# A nanobody against a bacterial Nif11 domain-containing protein

The starting design was a 126-residue nanobody that sat against a largely helical surface of its target, a bacterial Nif11 domain-containing protein. None of these binders was made or tested, so the structures and binding effects are all predictions.

Target sequence: MEREAFERFRQRVLEDTALQKALRDTPDTATFLARAVALGAAQGCHFTAEDVQEALREARRAWRERWI

Starting nanobody: EVQLLESGGGLVQPGGSLRLSCAASGFIDGNSYMSWVRQAPGKGPEWVSGIDLFIGSTYYADSVQGRFTISRDNSKNTLYLQMNSLRAEDTAVYYCARGRSTLFGPAGSRPSVDSRGQGTLVTVSS

In silico complex, binder last:
């Protein structure tokens, strides 16, 4: 449910240059996370900063294990 | 299509420093995840460092944490790896690779590598 909401939000960001711009120029990770949660809520996609951090940790692990 | 060219490798003594460059032939947009991967002689590839250009976050393998720094030149399409306190075990061919930001990849998918260069050799020897 929270995972599905975050996945919907990710797809909308990929398709929406204004959302990308709103998220890209944050000064630090905490600001990025807060903006993502707020923009997600505005899109009807409700997830927490912790959901985002978990997804990023999973993606980082996947890149570490990606070999070519 | 983006092509990547690594440079800056060479022979250096233990404790020395090198700065590797990864020059792109085209635009590296802010939706990219850029990484350095190395391959020591006779070994498999090892991820070294990454930078998520959308989030602005950097990541390092435990073996290089505190010694290596990944960065990008905002006015040019160039990725850097500053390597300090080099050790013999850092000897490898170093490659840069481009993929998509972790924010944009579907959950559970193996990350795609869009481009990889031919590599630059770093030799750390006394």
């Amino acid at each position: 449910m929270e995972r599905e909401a975050f996945e919907r939000f990710r797809q909308r960001v990929l398709e929406d240059t204004a959302l990308q711009k709103a998220l890209r120029d944050t000064p630090d990770t905490a600001t990025f996370l807060a903006r993502a949660v707020a923009l997600g809520a505005a899109q009807g996609c409700h997830f927490t900063a912790e959901d985002v951090q978990e997804a990023l940790r999973e993606a980082r692990r996947a890149w570490r294990e990606r070999w070519i | 299509e983006v092509q990547l060219l690594e440079s800056g490798g060479g022979l250096v003594q233990p404790g020395g420093s090198l700065r590797l460059s990864c020059a792109a032939s085209g635009f590296i947009d802010g939706n990219s995840y850029m990484s350095w991967v190395r391959q020591a002689p006779g070994k498999g590839p090892e991820w070294v460092s990454g930078i998520d250009l959308f989030i602005g976050s950097t990541y390092y393998a435990d073996s290089v944490q505190g010694r290596f720094t990944i960065s990008r030149d905002n006015s040019k399409n160039t990725l850097y790896l500053q390597m300090n306190s080099l050790r013999a075990e850092d000897t490898a061919v170093y490659y840069c690779a481009r993929g998509r930001s972790t924010l944009f990849g579907p959950a559970g998918s193996r990350p795609s590598v869009d481009s990889r260069g031919q590599g630059t050799l770093v030799t750390v020897s006394s």

Numbering runs sequentially along each chain and follows no antibody scheme.

The binder's CDR3 laid Leu103 against target Phe6 and Phe32, and Phe104 against target Val13 and Leu14, while its backbone hydrogen-bonded to target Arg10. Further along, binder Arg110, Pro111 and Val113 gathered around target Trp63 and Arg66. From CDR2, Phe54 and Ile55 met target Phe32. In CDR1, Asn31 hydrogen-bonded to target Arg24, and Tyr33 rested on target Trp63.

Each variant was compared with the template, meaning the best design up to that point.

## 1. Pro106→Tyr

Replacing binder Pro106 with tyrosine left the modelled interface about as good as before. The proline had only grazed target Glu7 and Arg10, and the larger ring merely brushed Arg10. Binder Gly105 lost its backbone hydrogen bond to that arginine, with no evident net cost. Proline stayed.

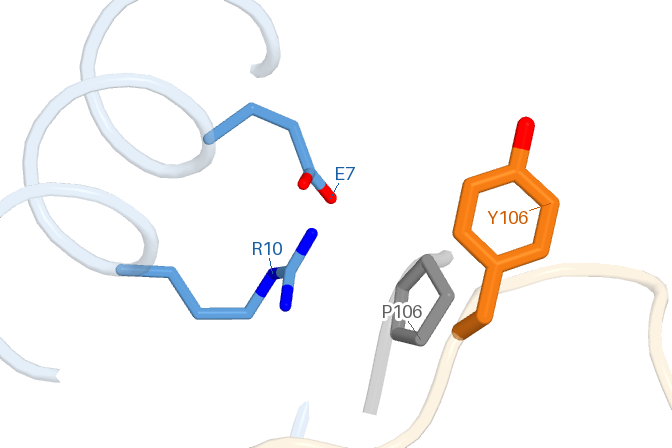
Pro106→Tyr is shown with the old side chain in gray, the new one in orange, and target Glu7 and Arg10 in blue. Dashes in these pictures mark polar contacts in a single prediction; the text goes by what most predictions agree on, which may be fewer bonds.

## 2. Asn31→Leu

With Asn31→Leu, the binder underperformed in silico. Asparagine had hydrogen-bonded to target Arg24, which a leucine side chain cannot do. That may have mattered in this template, but the variant could not be placed reliably, so the explanation remained tentative.

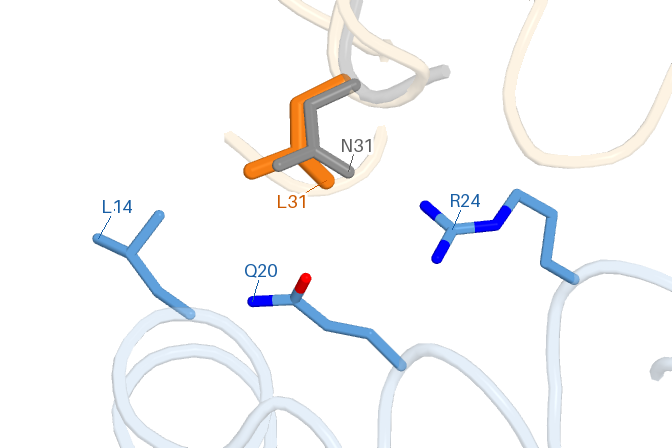
Asn31→Leu is laid onto the earlier design's pose, beside target Leu14, Gln20 and Arg24.

## 3. Leu103→Phe

Leu103→Phe, in CDR3, brought a large predicted gain. Leucine had touched target Phe6 and Phe32. Phenylalanine kept these, also reached Phe9, Arg10, Val13 and Leu56, and preserved the backbone hydrogen bond to Arg10. The broad ring probably filled an aromatic pocket that leucine had left partly empty. Nearby, binder Thr102 gained contact with target Arg60, and binder Gly105 lost its bond to target Arg10. This variant became the template.

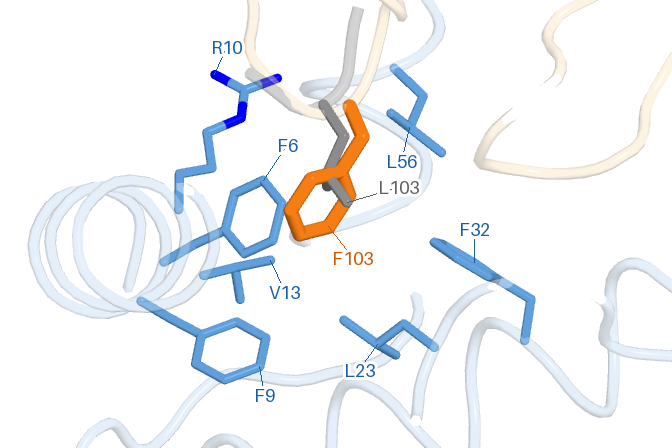
Leu103→Phe is shown among target Phe6, Phe9, Arg10, Val13, Leu23, Phe32 and Leu56.

## 4. Gly30→Glu

The modelled interface improved with Gly30→Glu in CDR1. Glycine had scarcely reached target Arg24, whereas glutamate lay against it. A negative side chain plausibly suited this positive neighbour, although no salt bridge was seen. Glu30 was carried forward.

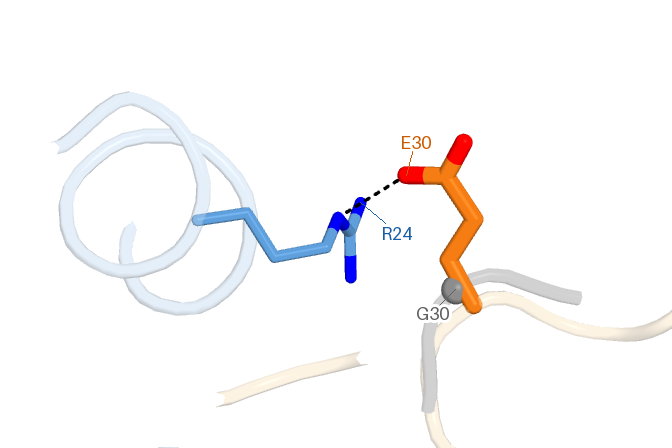
Gly30→Glu appears beside target Arg24.

## 5. Glu30→Tyr

At the same position, Glu30→Tyr produced a large predicted loss. Tyrosine still leaned on target Arg24, but binder Asn31 lost its hydrogen bond to that residue. Farther away, binder Arg110 parted from target Arg66, while binder Pro45 met target Trp67. The bulky, uncharged ring may have shifted how the whole nanobody sat.

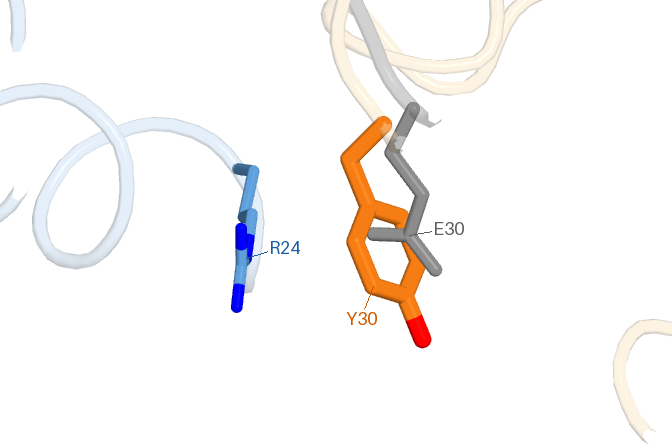
Glu30→Tyr appears beside target Arg24.

## 6. Val113→Glu

The Val113→Glu variant underperformed badly in silico. In the template, this CDR3 valine nestled against target Trp63 and Trp67, and with glutamate no dependable pose emerged. Burying a charge against those rings would probably cost more than it returned.

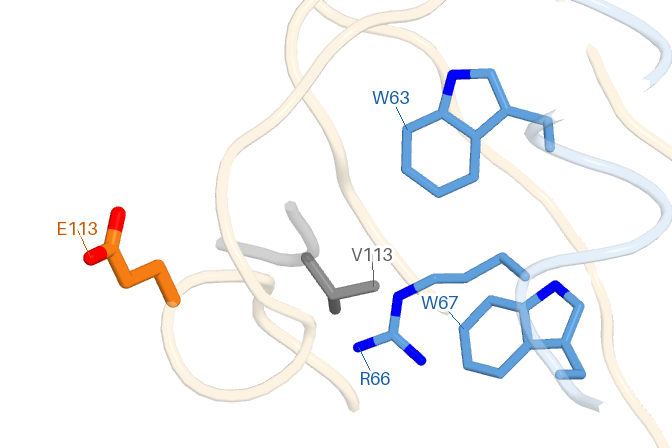
Val113→Glu is laid onto the earlier design's pose, near target Trp63, Arg66 and Trp67.

## 7. Arg100→Glu

Reversing a CDR3 charge with Arg100→Glu made the modelled interface deteriorate. Both residues hydrogen-bonded to target Trp63 through their backbone, so the direct contacts did not explain the difference. Arginine was kept.

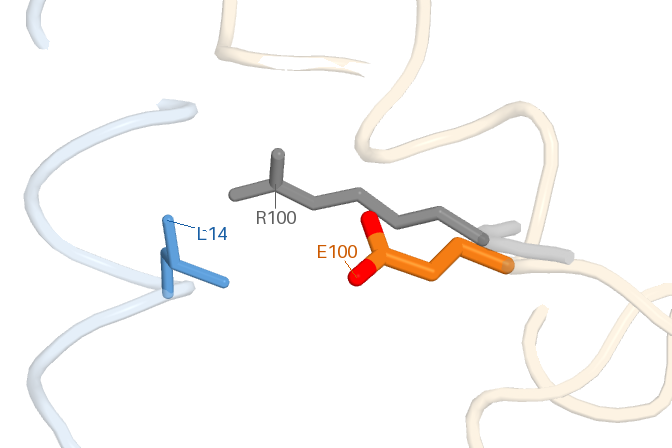
Arg100→Glu is shown with target Leu14.

## 8. Pro111→Gln

A large predicted loss followed Pro111→Gln. This CDR3 proline had fitted against target Ala62, Trp63 and Arg66, with a backbone hydrogen bond to Arg66. Glutamine made no lasting contact, and binder Val113 also lost its hold on target Trp63. Proline's compact, rigid ring likely both supplied a contact surface and shaped the loop.

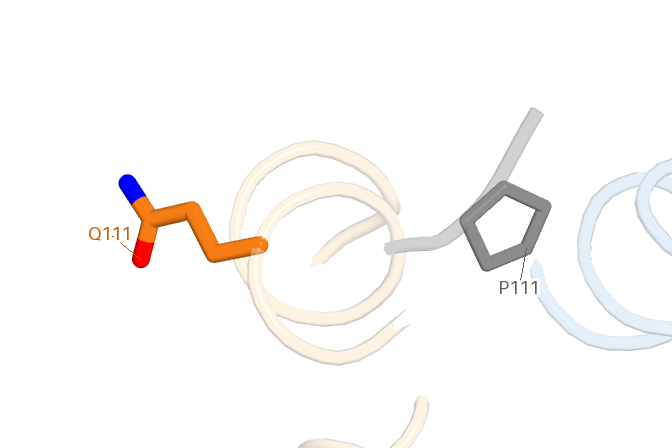
Pro111→Gln is shown with the old binder laid onto the new pose and no target residue close enough to draw.

## 9. Ser112→Arg

Next door, Ser112→Arg outperformed the template in silico. Serine and arginine alike only skimmed target Trp63, so the contacts offered no clear reason. The replacement joined Glu30 and Phe103 in the template.

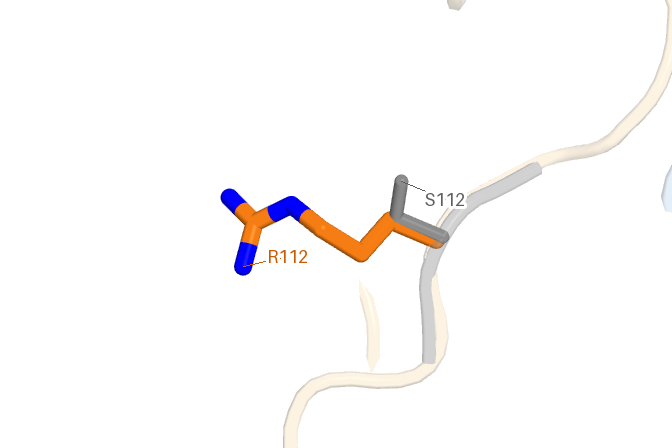
Ser112→Arg is shown with no target residue near enough to draw.

## 10. Phe104→Met

The modelled interface deteriorated sharply with Phe104→Met in CDR3. Phenylalanine had covered target Val13 and Leu14. Methionine kept Leu14 but traded Val13 for the polar Gln20, and binder Val113 lost contact with target Arg66. A flat ring seemed to cover this hydrophobic patch better than a flexible chain.

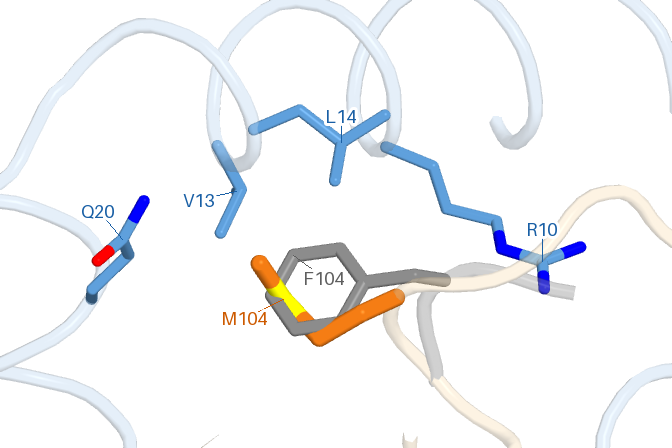
Phe104→Met appears with target Arg10, Val13, Leu14 and Gln20.

## 11. Tyr33→Phe

Removing a CDR1 hydroxyl through Tyr33→Phe gave a predicted loss. Either ring rested on target Trp63, and the variant even added a contact between binder Pro45 and target Trp67. The hydroxyl apparently contributed something that the contacts did not reveal.

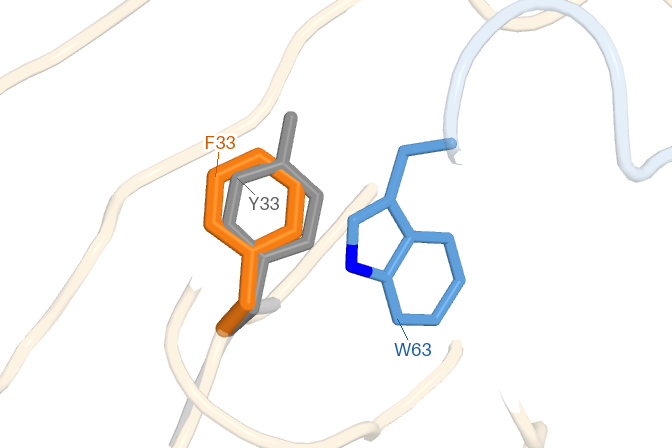
Tyr33→Phe is shown beside target Trp63.

## 12. Asn31→Leu

On a template now carrying Glu30, Phe103 and Arg112, Asn31→Leu made no appreciable difference in silico. Here asparagine hydrogen-bonded to target Gln20 and Arg24. Leucine instead lay against Gln20, while binder Phe54 gained contact with target Val13, perhaps offsetting the lost bonds. The same replacement had been unfavourable in the starting design, so its effect appeared to depend on context. Asparagine stayed.

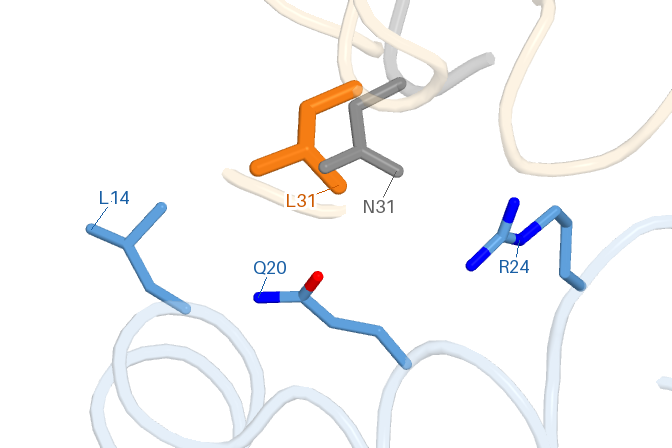
Asn31→Leu appears with target Leu14, Gln20 and Arg24.

## 13. Arg110→Gly

Arg110→Gly led to a steep predicted loss. Despite their like charges, this CDR3 arginine had lain along target Arg66 and hydrogen-bonded to its backbone. The glycine variant had no trustworthy placement. Those contacts may have outweighed the repulsion, and glycine may also have loosened the loop.

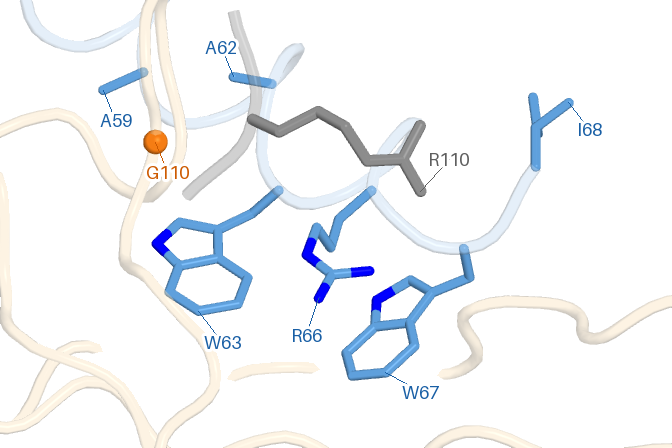
Arg110→Gly is laid onto the earlier design's pose, near target Ala59, Ala62, Trp63, Arg66, Trp67 and Ile68.

## 14. Tyr33→Pro

With Tyr33→Pro, the binder underperformed by a wide margin in silico. Tyrosine had pressed against target Trp63, and the proline variant's pose was uncertain. Unlike phenylalanine, proline removed the aromatic ring and constrained the backbone, either of which could explain the heavier cost.

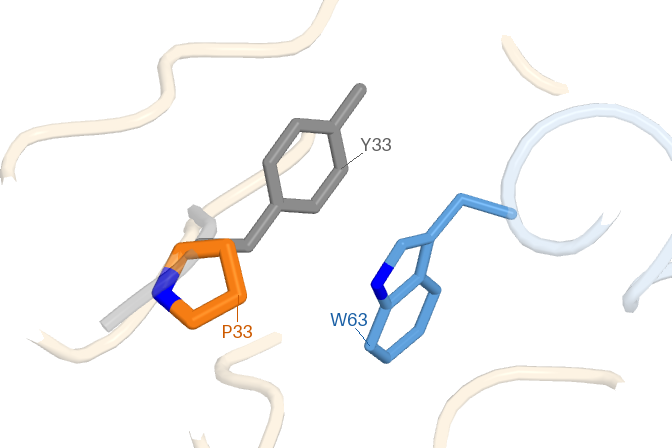
Tyr33→Pro is laid onto the earlier design's pose, beside target Trp63.

## 15. Asn31→Trp

The modelled interface deteriorated greatly after Asn31→Trp. Tryptophan touched target Gln20 and retained a hydrogen bond to it, but lost the one to target Arg24. Leucine had given up that bond on the same template without harm, so tryptophan's bulk was the likelier problem.

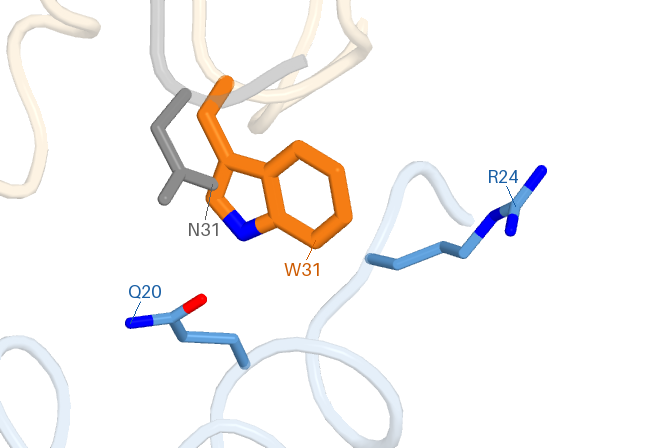
Asn31→Trp is shown with target Gln20 and Arg24.

## 16. Phe103→Asp

Phe103→Asp caused a severe predicted loss. The binder's ring had sat among target Phe6, Phe9, Arg10, Val13, Leu23, Phe32 and Leu56, and no reliable pose was found with aspartate. A short, charged side chain would presumably leave this mostly oily pocket unfilled while being cut off from water itself.

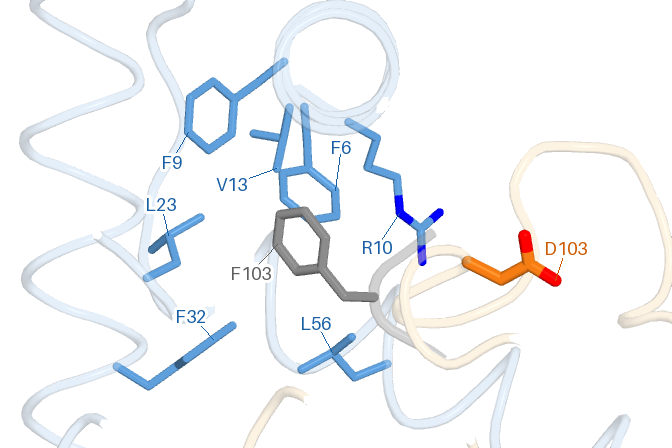
Phe103→Asp is laid onto the earlier design's pose, among target Phe6, Phe9, Arg10, Val13, Leu23, Phe32 and Leu56.

## The best design and what the target wants

The best design came from variant 9 and combined Gly30→Glu, Leu103→Phe and Ser112→Arg. It far outperformed the starting nanobody in silico, and its interface was predicted with moderate confidence.

Final nanobody: EVQLLESGGGLVQPGGSLRLSCAASGFIDENSYMSWVRQAPGKGPEWVSGIDLFIGSTYYADSVQGRFTISRDNSKNTLYLQMNSLRAEDTAVYYCARGRSTFFGPAGSRPRVDSRGQGTLVTVSS

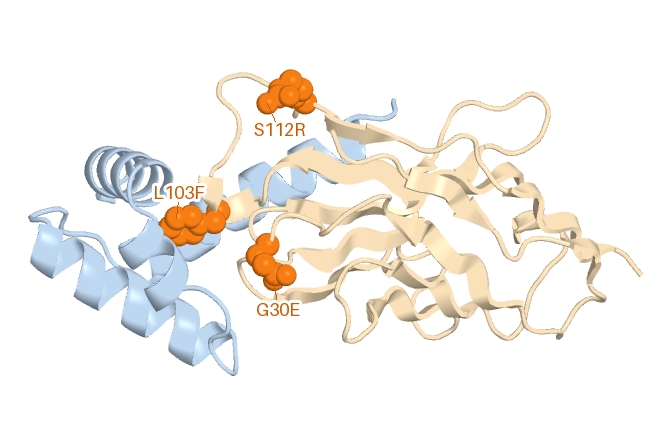
The final complex is shown with the target in pale blue, the binder in pale orange, and the side chains that differ from the start as orange spheres.

The predictions favoured aromatic rings on the target's hydrophobic surface: binder Phe103 in the pocket around target Phe6, Phe9 and Phe32, and binder Phe104 over target Val13 and Leu14. Binder Phe54 and Ile55 bordered that pocket but were never varied.

Around target Trp63, Arg66 and Trp67, they favoured a binder with tyrosine at 33, arginine at 110, rigid proline at 111 and nonpolar valine at 113. Near target Arg24, they preferred glutamate at binder position 30 and a medium-sized residue at 31, where asparagine was the safer choice. Arginine was also preferred at binder positions 100 and 112, for reasons the contacts left open.

The changes to avoid, by these predictions, were acidic residues at binder positions 100, 103 and 113, bulky aromatics at 30 and 31, loss of the rings at 33 and 104, and removal of the side chains that held CDR3 against target Arg66.